# Designing a nanobody against a mycobacterial excisionase family protein

This site poses a mixed chemical problem: hydrophobic side chains lie among charged ones and beside polar strand backbone, so a binder has to cover the greasy surface without leaving buried polar groups unpaired. The target was an excisionase family DNA-binding protein from Mycobacteriaceae, and the binder a 120-residue nanobody. All structures and binding effects here were computed, not measured.

Target sequence: MKFSRDKEKTLDETPIEIEIDPARLMTMAEVAALWGCSVDTVRRAIKAGKVQPIAVGRGVRIAREDALKGAK

Starting nanobody: EVQLVESGGGLVQPGGSLRLSCTTSTSIFSRLFAGWYRQAPGKQRELVASISSDGSAVYADSMKGRFTISRDNARNTVFLEMNNLTTEDTAVYYCNAFRVTSSGDLNVYWGQGTQVTVSS

Backbone model:
């Protein structure tokens, strides 16, 4: 007997588009505090494509909206 | 090292459209985050849109519905389509990329910029 569902597939090949308030960007340290984790965990999330880095000069920021999606 | 070259800027009338392109020669482009930023005279450089390797995008909310970022990994190119332009969109537009180093640091790369002028 096979229990068959689509729950394990990531079927959506359409890229996710979000709109952000660029006045409310967070540092990686602030995101780490929000998630309750290390900055290295935030860097790994960026590398995995789970949150998008935003440039401010030579620095890296993360949109609040994007970070809140990664919390919980 | 990542080198970025922008093109497609120019003079356009209000209500017009432009398509900007940013091309890199690096073979690792498909792993990069890329984005478009702009800087008007006397203003800080600001995000327009950013795109991940899988094509997911982030837009500044003031660009909603007028601008579209996309990428073509086979051609190592990221695009910005700009529609319904106003004089407020006059700026130098910069291509940007992030590279994650083996140590986990994020290296930031910028192109030289392309001028967009919206004027009647």
């Amino acid at each position: 007997m096979k229990f068959s569902r689509d729950k394990e597939k990531t079927l959506d090949e359409t890229p996710i588009e979000i709109e952000i308030d660029p006045a409310r960007l967070m540092t990686m340290a602030e995101v780490a505090a929000l998630w309750g984790c290390s900055v290295d965990t935030v860097r790994r999330a960026i590398k995995a494509g789970k949150v998008q880095p935003i440039a401010v000069g030579r620095g890296v920021r993360i949109a609040r909206e994007d970070a809140l999606k990664g919390a919980k | 090292e990542v080198q970025l070259v922008e093109s497609g800027g120019g003079l356009v009338q209000p209500g017009g459209s432009l398509r900007l392109s940013c091309t890199t020669s690096t073979s690792i482009f498909s792993r990069l985050f890329a984005g478009w930023y702009r800087q008007a005279p006397g203003k800080q450089r600001e995000l327009v849109a950013s795109i991940s390797s899988d094509g997911s995008a982030v837009y500044a909310d003031s660009m909603k519905g007028r601008f579209t970022i996309s990428r073509d990994n086979a051609r190592n190119t990221v695009f910005l389509e700009m529609n319904n332009l106003t004089t407020e969109d006059t700026a130098v537009y910069y291509c940007n990329a992030f590279r994650v180093t083996s140590s986990g640091d994020l290296n930031v790369y910028w192109g030289q910029g392309t001028q967009v002028t919206v004027s009647s």

Numbering runs sequentially along each chain and follows no antibody scheme. Substitutions always belong to the binder. Each mutant was built on and compared with the incumbent, the best design so far, and was discarded unless it did better.

## 1. L32I+F98Y

L32I+F98Y was a large predicted regression from the starting design. In CDR3, F98 had rested on target P53, I54, A55 and V60, while L32 in CDR1 had no steady contact. The mutant could not be placed reliably. Burying a hydroxyl in that nonpolar patch may have been costly, though L32I could also have contributed.

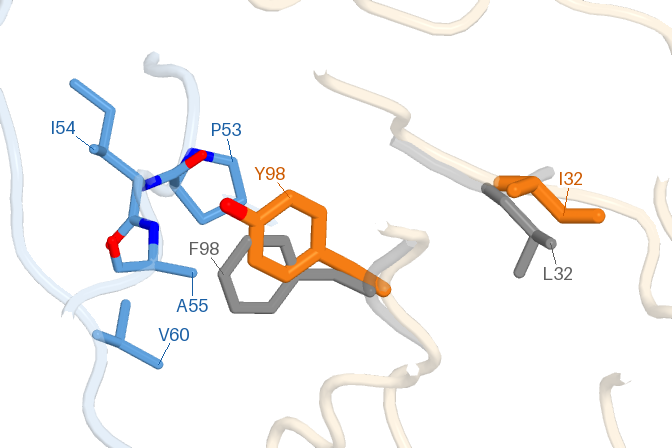
F98Y and L32I laid onto the earlier pose near target P53, I54, A55 and V60, with old side chains gray, new ones orange and target residues blue. Only one of the repeated predictions is pictured each time, with dashes for its possible hydrogen bonds; the description keeps to bonds found in a majority of the models.

## 2. A57W+L106F

Relative to the incumbent, A57W+L106F greatly weakened the predicted association. The backbone of A57 in CDR2 had hydrogen-bonded to that of target I16 and I18, and L106 in CDR3 had touched target I46 and V60. No dependable pose emerged, perhaps because one or both aromatic rings lacked room.

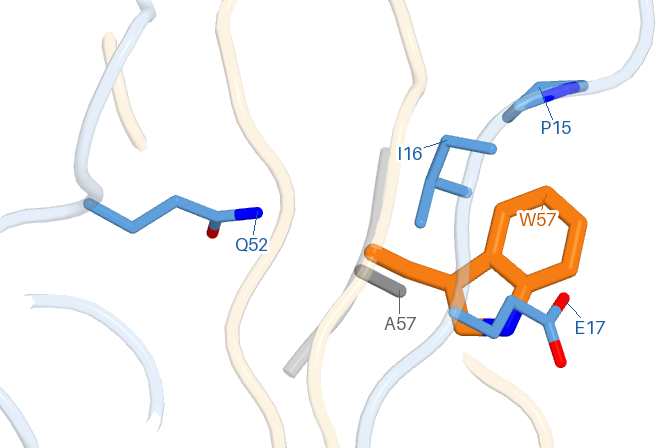
A57W laid onto the earlier pose beside target P15, I16, E17 and Q52.

## 3. S50D+Y59H

With S50D+Y59H, predicted binding went down. The binder adopted a different pose, in which CDR2 position 50 traded its hydrogen bond to target Q52 for a salt bridge with target R44. H59 kept neither the tyrosine's contact with target E17 nor its backbone pairing with I18 and I20. The new charge pair apparently did not repay those losses.

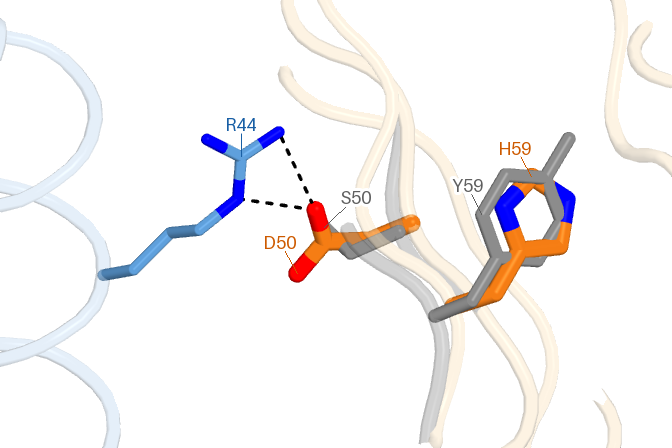
Y59H and S50D with target R44, the old binder laid onto the new pose.

## 4. A57I+L106F

Following A57I+L106F, the nanobody was predicted to bind far more weakly. Isoleucine at the strand-pairing position gave no more of a settled complex than tryptophan had. Both mutants also put phenylalanine where L106 had met target I46 and V60, so position 57 could not be blamed alone.

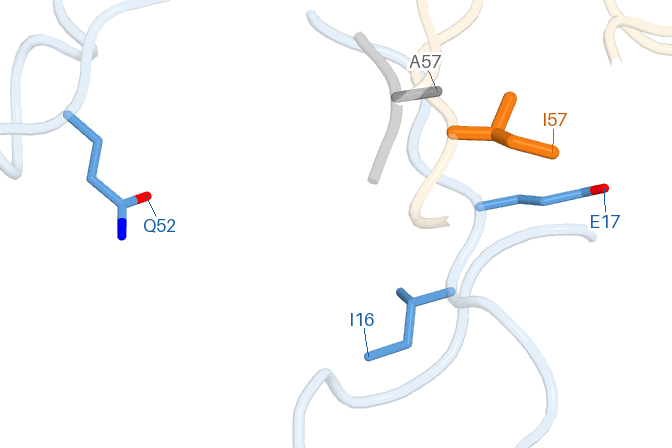
A57I beside target I16, E17 and Q52.

## 5. S50T+L106Q

The S50T+L106Q mutant was computed to bind less strongly than the incumbent. Threonine kept a hydroxyl but added a methyl near target Q52, while glutamine put an amide where leucine had met hydrophobic target I46 and V60. Either could have hurt, but the geometry was too uncertain to tell.

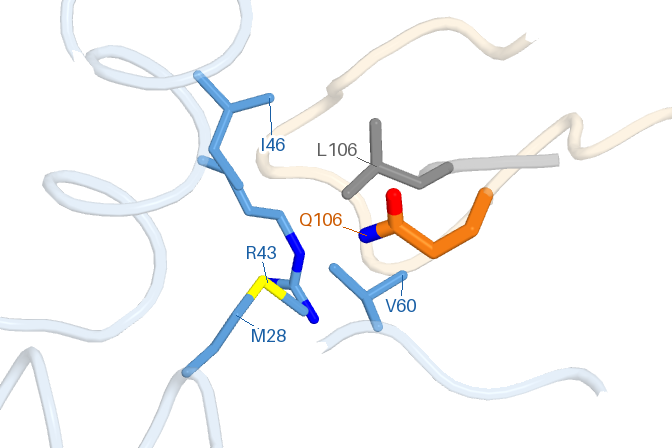
L106Q laid onto the earlier pose among target M28, R43, I46 and V60.

## 6. F33Q+S50L

With F33Q+S50L installed, the nanobody was a far inferior binder in the prediction. F33 in CDR1 had covered target I46, Q52 and P53, and S50 had hydrogen-bonded to that same Q52. A leucine side chain cannot make that bond, a plausible cause, although there was no trustworthy pose to check.

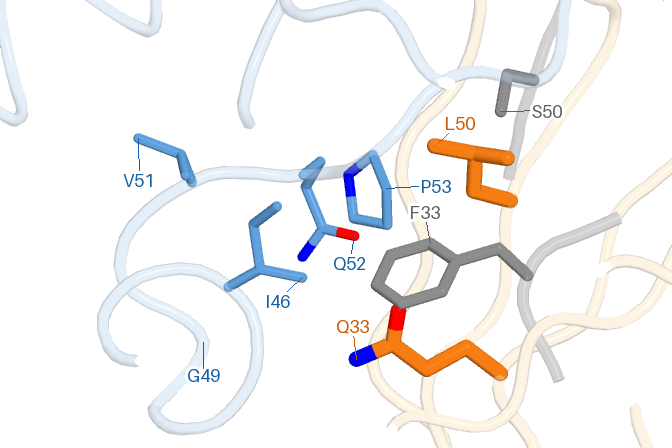
F33Q and S50L near target I46, Q52 and P53.

## 7. I51Y+V100A

I51Y+V100A marked a steep regression in predicted binding. I51 in CDR2 had only grazed target Q52, whereas V100 in CDR3 had leaned on target K47. Alanine offers less surface to a lysine's hydrocarbon stem, and tyrosine may have disturbed CDR2, but the mutant's placement was unresolved. The starting design remained the incumbent.

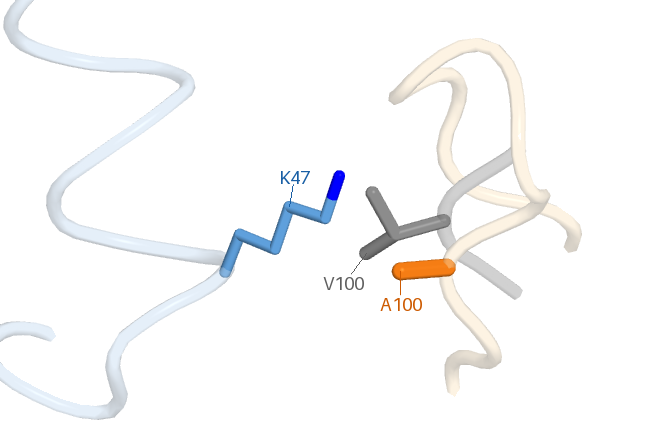
V100A beside target K47.

## 8. S52M+V58I

Relative to the incumbent, S52M+V58I strengthened the predicted association. In CDR2, M52 kept the contact with target Q52 and also reached G49. I58 retained target I18, I20 and Q52 and added D66. The larger nonpolar side chains seemingly extended the existing packing, though their shares could not be separated. Both were carried forward.

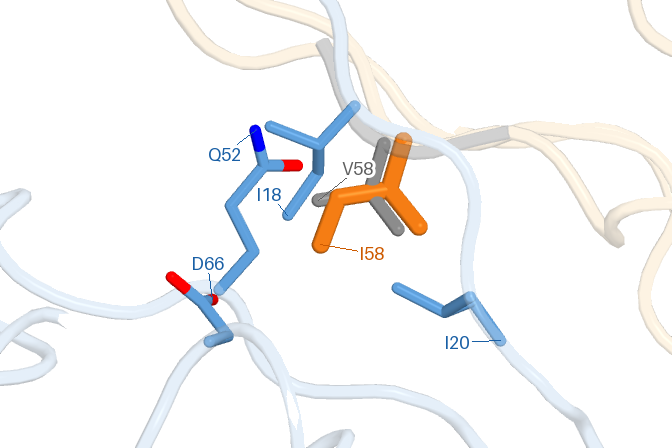
V58I among target I18, I20, Q52 and D66.

## 9. M52D+I58V

With M52D+I58V, predicted binding fell sharply. No convincing complex remained. Valine at 58 had supported a pose in the starting design, so suspicion fell mainly on D52, which placed a carboxylate by target G49 and Q52, where neither could offset its charge.

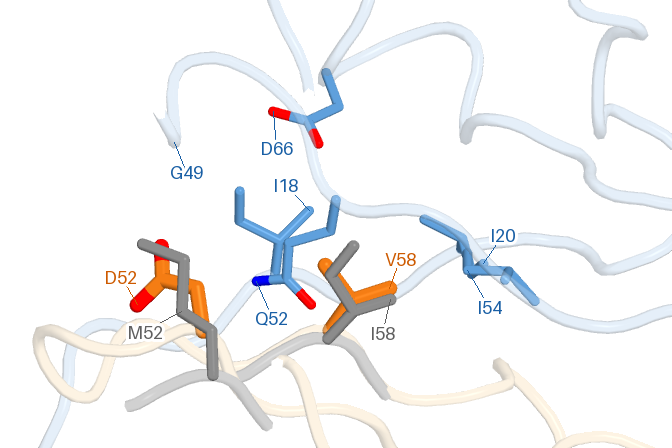
I58V and M52D near target I18, I20, G49, Q52 and D66.

## 10. I51Q+I58L+V100S+L106I

Following I51Q+I58L+V100S+L106I, modelled binding was weaker. The pose shifted, and L58 merely brushed target Q52, losing the isoleucine's hold on I18, I20 and D66. Binder S56 also let go of target I16 and Q52. Contacts at binder positions 51 and 100 were unchanged, and I106 added target R43. The losses clustered in CDR2, suggesting that side-chain shape mattered at 58.

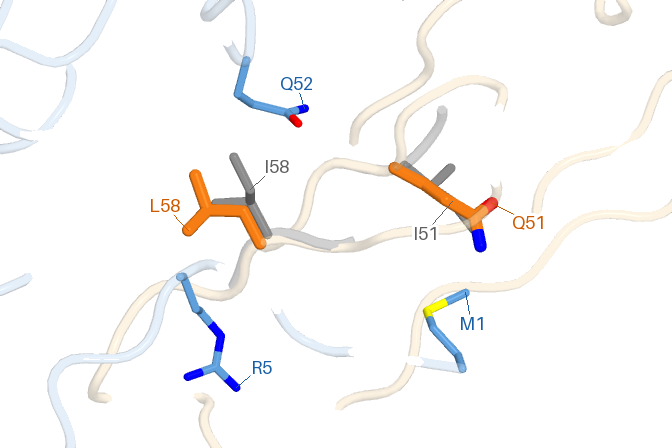
I58L and I51Q with target M1, R5 and Q52, the old binder laid onto the new pose.

## 11. F33V+S50L+S56T+I58V

The F33V+S50L+S56T+I58V mutant was predicted to bind much less strongly than the incumbent. All the replaced residues had touched target Q52, and S56 had also hydrogen-bonded to the backbone of target I16. Remodelling so much around one glutamine may explain why no clear binding mode appeared.

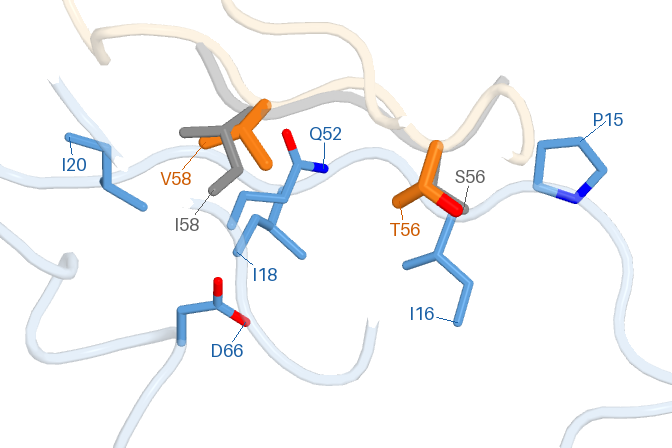
I58V and S56T laid onto the earlier pose near target I16, I18, I20, Q52 and D66.

## 12. D54H+Y59I+V100S+G104K

With D54H+Y59I+V100S+G104K installed, the modelled binder was inferior. In a shifted pose, I59 lost the tyrosine's contact with target E17 and its pairing with I18 and I20. Binder S56 released target I16, and framework L47 left target I54. H54 made no steady contact, and K104 only skimmed target R43. New hydrogen bonds from binder S100 and S102 to target K47 apparently could not make up for the loosened strand.

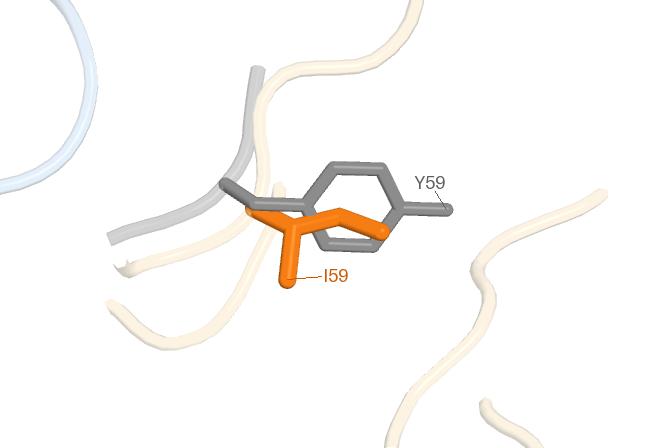
Y59I, the old binder laid onto the new pose, with no target residue close enough to draw.

## 13. S56F+A57T+D105I+L106V

S56F+A57T+D105I+L106V was a major computed regression. Binder S56 and A57 had held the target strand around I16, D105 had scarcely reached target R43, and L106 had lain against target I46 and V60. Without a reliable new pose, the contacts could not identify the cause.

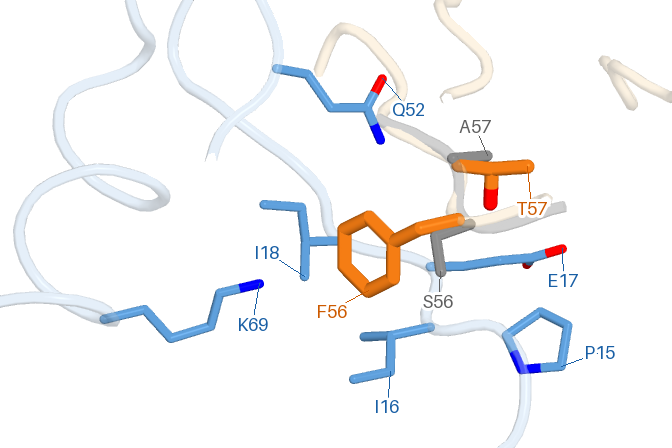
S56F and A57T laid onto the earlier pose near target I16, E17, I18, Q52 and K69.

## 14. M52L+S56G

Relative to the incumbent, M52L+S56G severely weakened the modelled association. Glycine removed the hydroxyl that had bonded to target I16 and probably made CDR2 more flexible. Leucine introduced a branch where methionine had met target G49 and Q52. Either might have left the complex as poorly defined as it was.

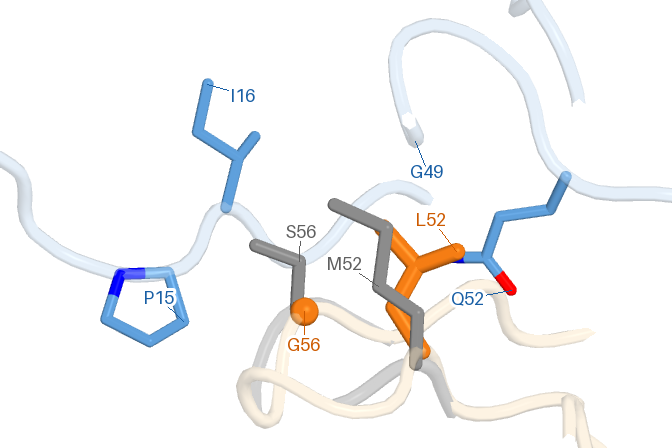
S56G and M52L beside target P15, I16, G49 and Q52.

## 15. S50D+S56A+A57G+Y59M

With S50D+S56A+A57G+Y59M, expected binding dropped steeply. The hydroxyls that had bonded to target Q52 and I16 were gone, as was the ring against target E17. Glycine, a poor strand former, may also have undermined the pairing at binder position 57. No credible pose was found.

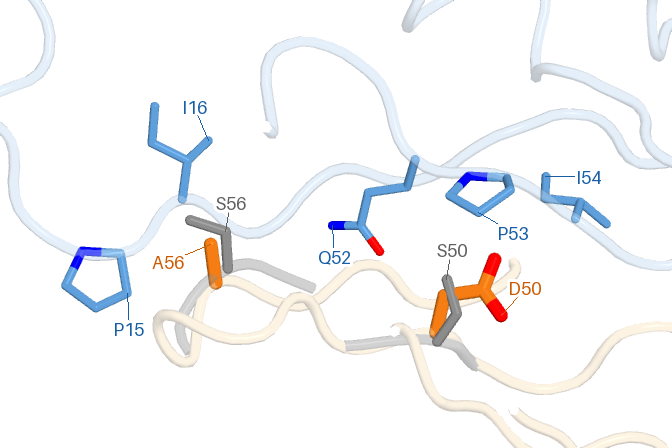
S56A and S50D laid onto the earlier pose near target I16, Q52, P53 and I54.

## 16. F33Q+M52A+S56F+V108F

Following F33Q+M52A+S56F+V108F, the nanobody was predicted to bind more strongly. F56 gave up the serine's hydrogen bond to target I16 but spread across I16, E17, I18 and K69. In CDR3, F108 covered target P53, I54 and A55, where valine had hardly reached the surface. Q33 kept target Q52 and P53 but lost I46, and A52 lost target G49 while gaining a backbone hydrogen bond to Q52.

Nearby, binder F98 exchanged target I54 and A55 for I46, and binder L106 moved from target I46 to M28 and R43. Broader aromatic coverage plausibly helped, but F33Q and S56F had each appeared in losing mutants, so the credit belonged to the combination. It became the incumbent.

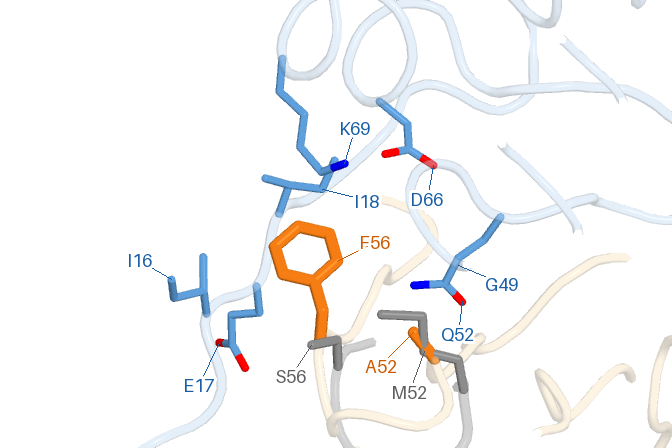
S56F and M52A among target I16, E17, I18, G49, Q52 and K69.

## 17. S50A+A52I+F98M+G104V

The S50A+A52I+F98M+G104V mutant was computed to bind far less strongly than the incumbent. It removed a hydroxyl and added bulk beside target Q52, took away the ring on target I46 and P53, and replaced a flexible CDR3 glycine. Any of these could have mattered, and its position on the target remained uncertain.

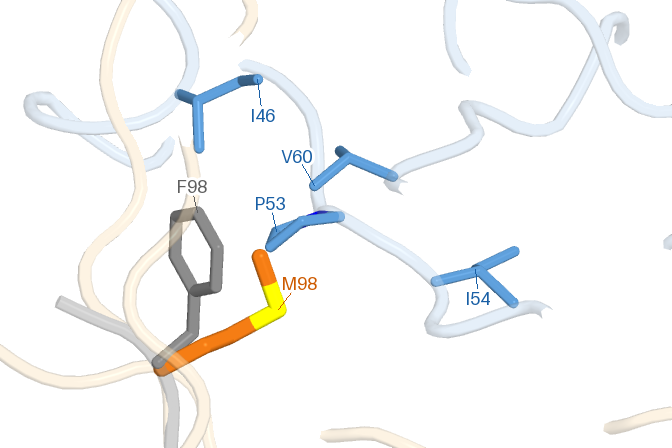
F98M laid onto the earlier pose near target I46, P53, I54 and V60.

## 18. A52H+Y59R+F98S+G104D

With A52H+Y59R+F98S+G104D installed, the prediction was for an inferior binder. R59 preserved the backbone pairing and formed salt bridges with target E17 and E19, while H52 reached target G49. However, S98 lost target I46 and only grazed P53, and D104 hardly met target R43 or K47. Binder L106 left target M28 and R43 for P53, and binder I58 traded target D66 for I54. Lost CDR3 packing probably outweighed the new charge pairs.

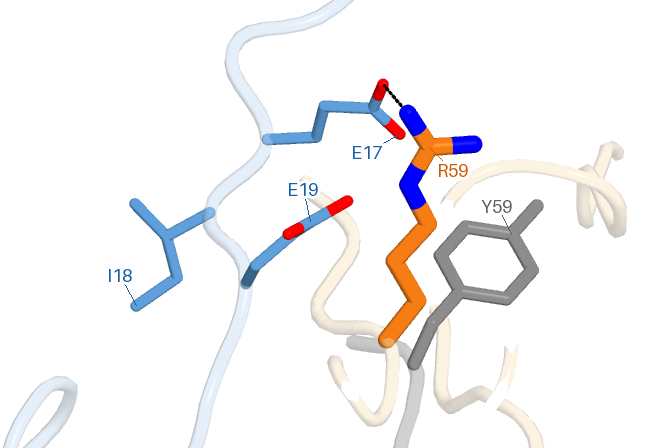
Y59R beside target E17, I18 and E19.

## The resulting design and what the target wants

The best design was mutant 16, which carried F33Q+S52A+S56F+V58I+V108F relative to the start. It was predicted to bind far better than the starting nanobody, with moderate confidence in the modelled interface.

Final sequence: EVQLVESGGGLVQPGGSLRLSCTTSTSIFSRLQAGWYRQAPGKQRELVASIASDGFAIYADSMKGRFTISRDNARNTVFLEMNNLTTEDTAVYYCNAFRVTSSGDLNFYWGQGTQVTVSS

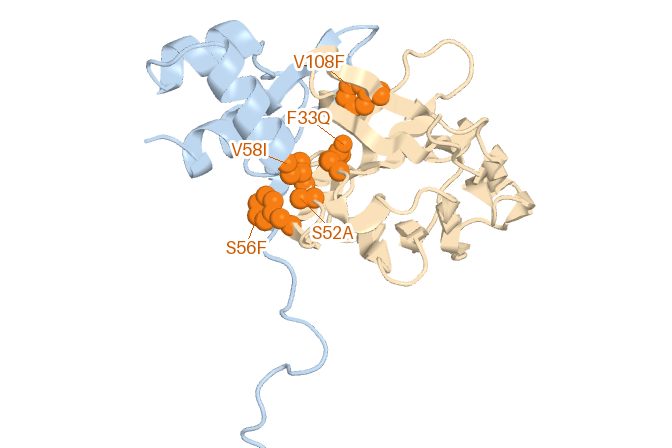
The whole final complex, with the target pale blue, the binder pale orange and side chains that differ from the start as orange spheres.

The predictions favored a binder whose backbone at 57, 59 and 61 paired with target I16, I18 and I20, supported by alanine at 57, isoleucine at 58 and tyrosine at 59. They also favored a small hydroxyl side chain at 50 for target Q52. The remaining packing was largely hydrophobic: F98, V100 and L106 in CDR3, with framework Y37, L47 and W110 around target I54 and A55. Phenylalanines at 56 and 108 were favored in combination with glutamine at 33 and alanine at 52.

The predictions argued against aspartate at 52 and against giving up strand pairing or hydrophobic coverage for salt bridges. Every mutant that replaced binder S50, A57, Y59, F98, V100 or L106 lost ground, so those residues looked worth keeping, although none was ever changed alone.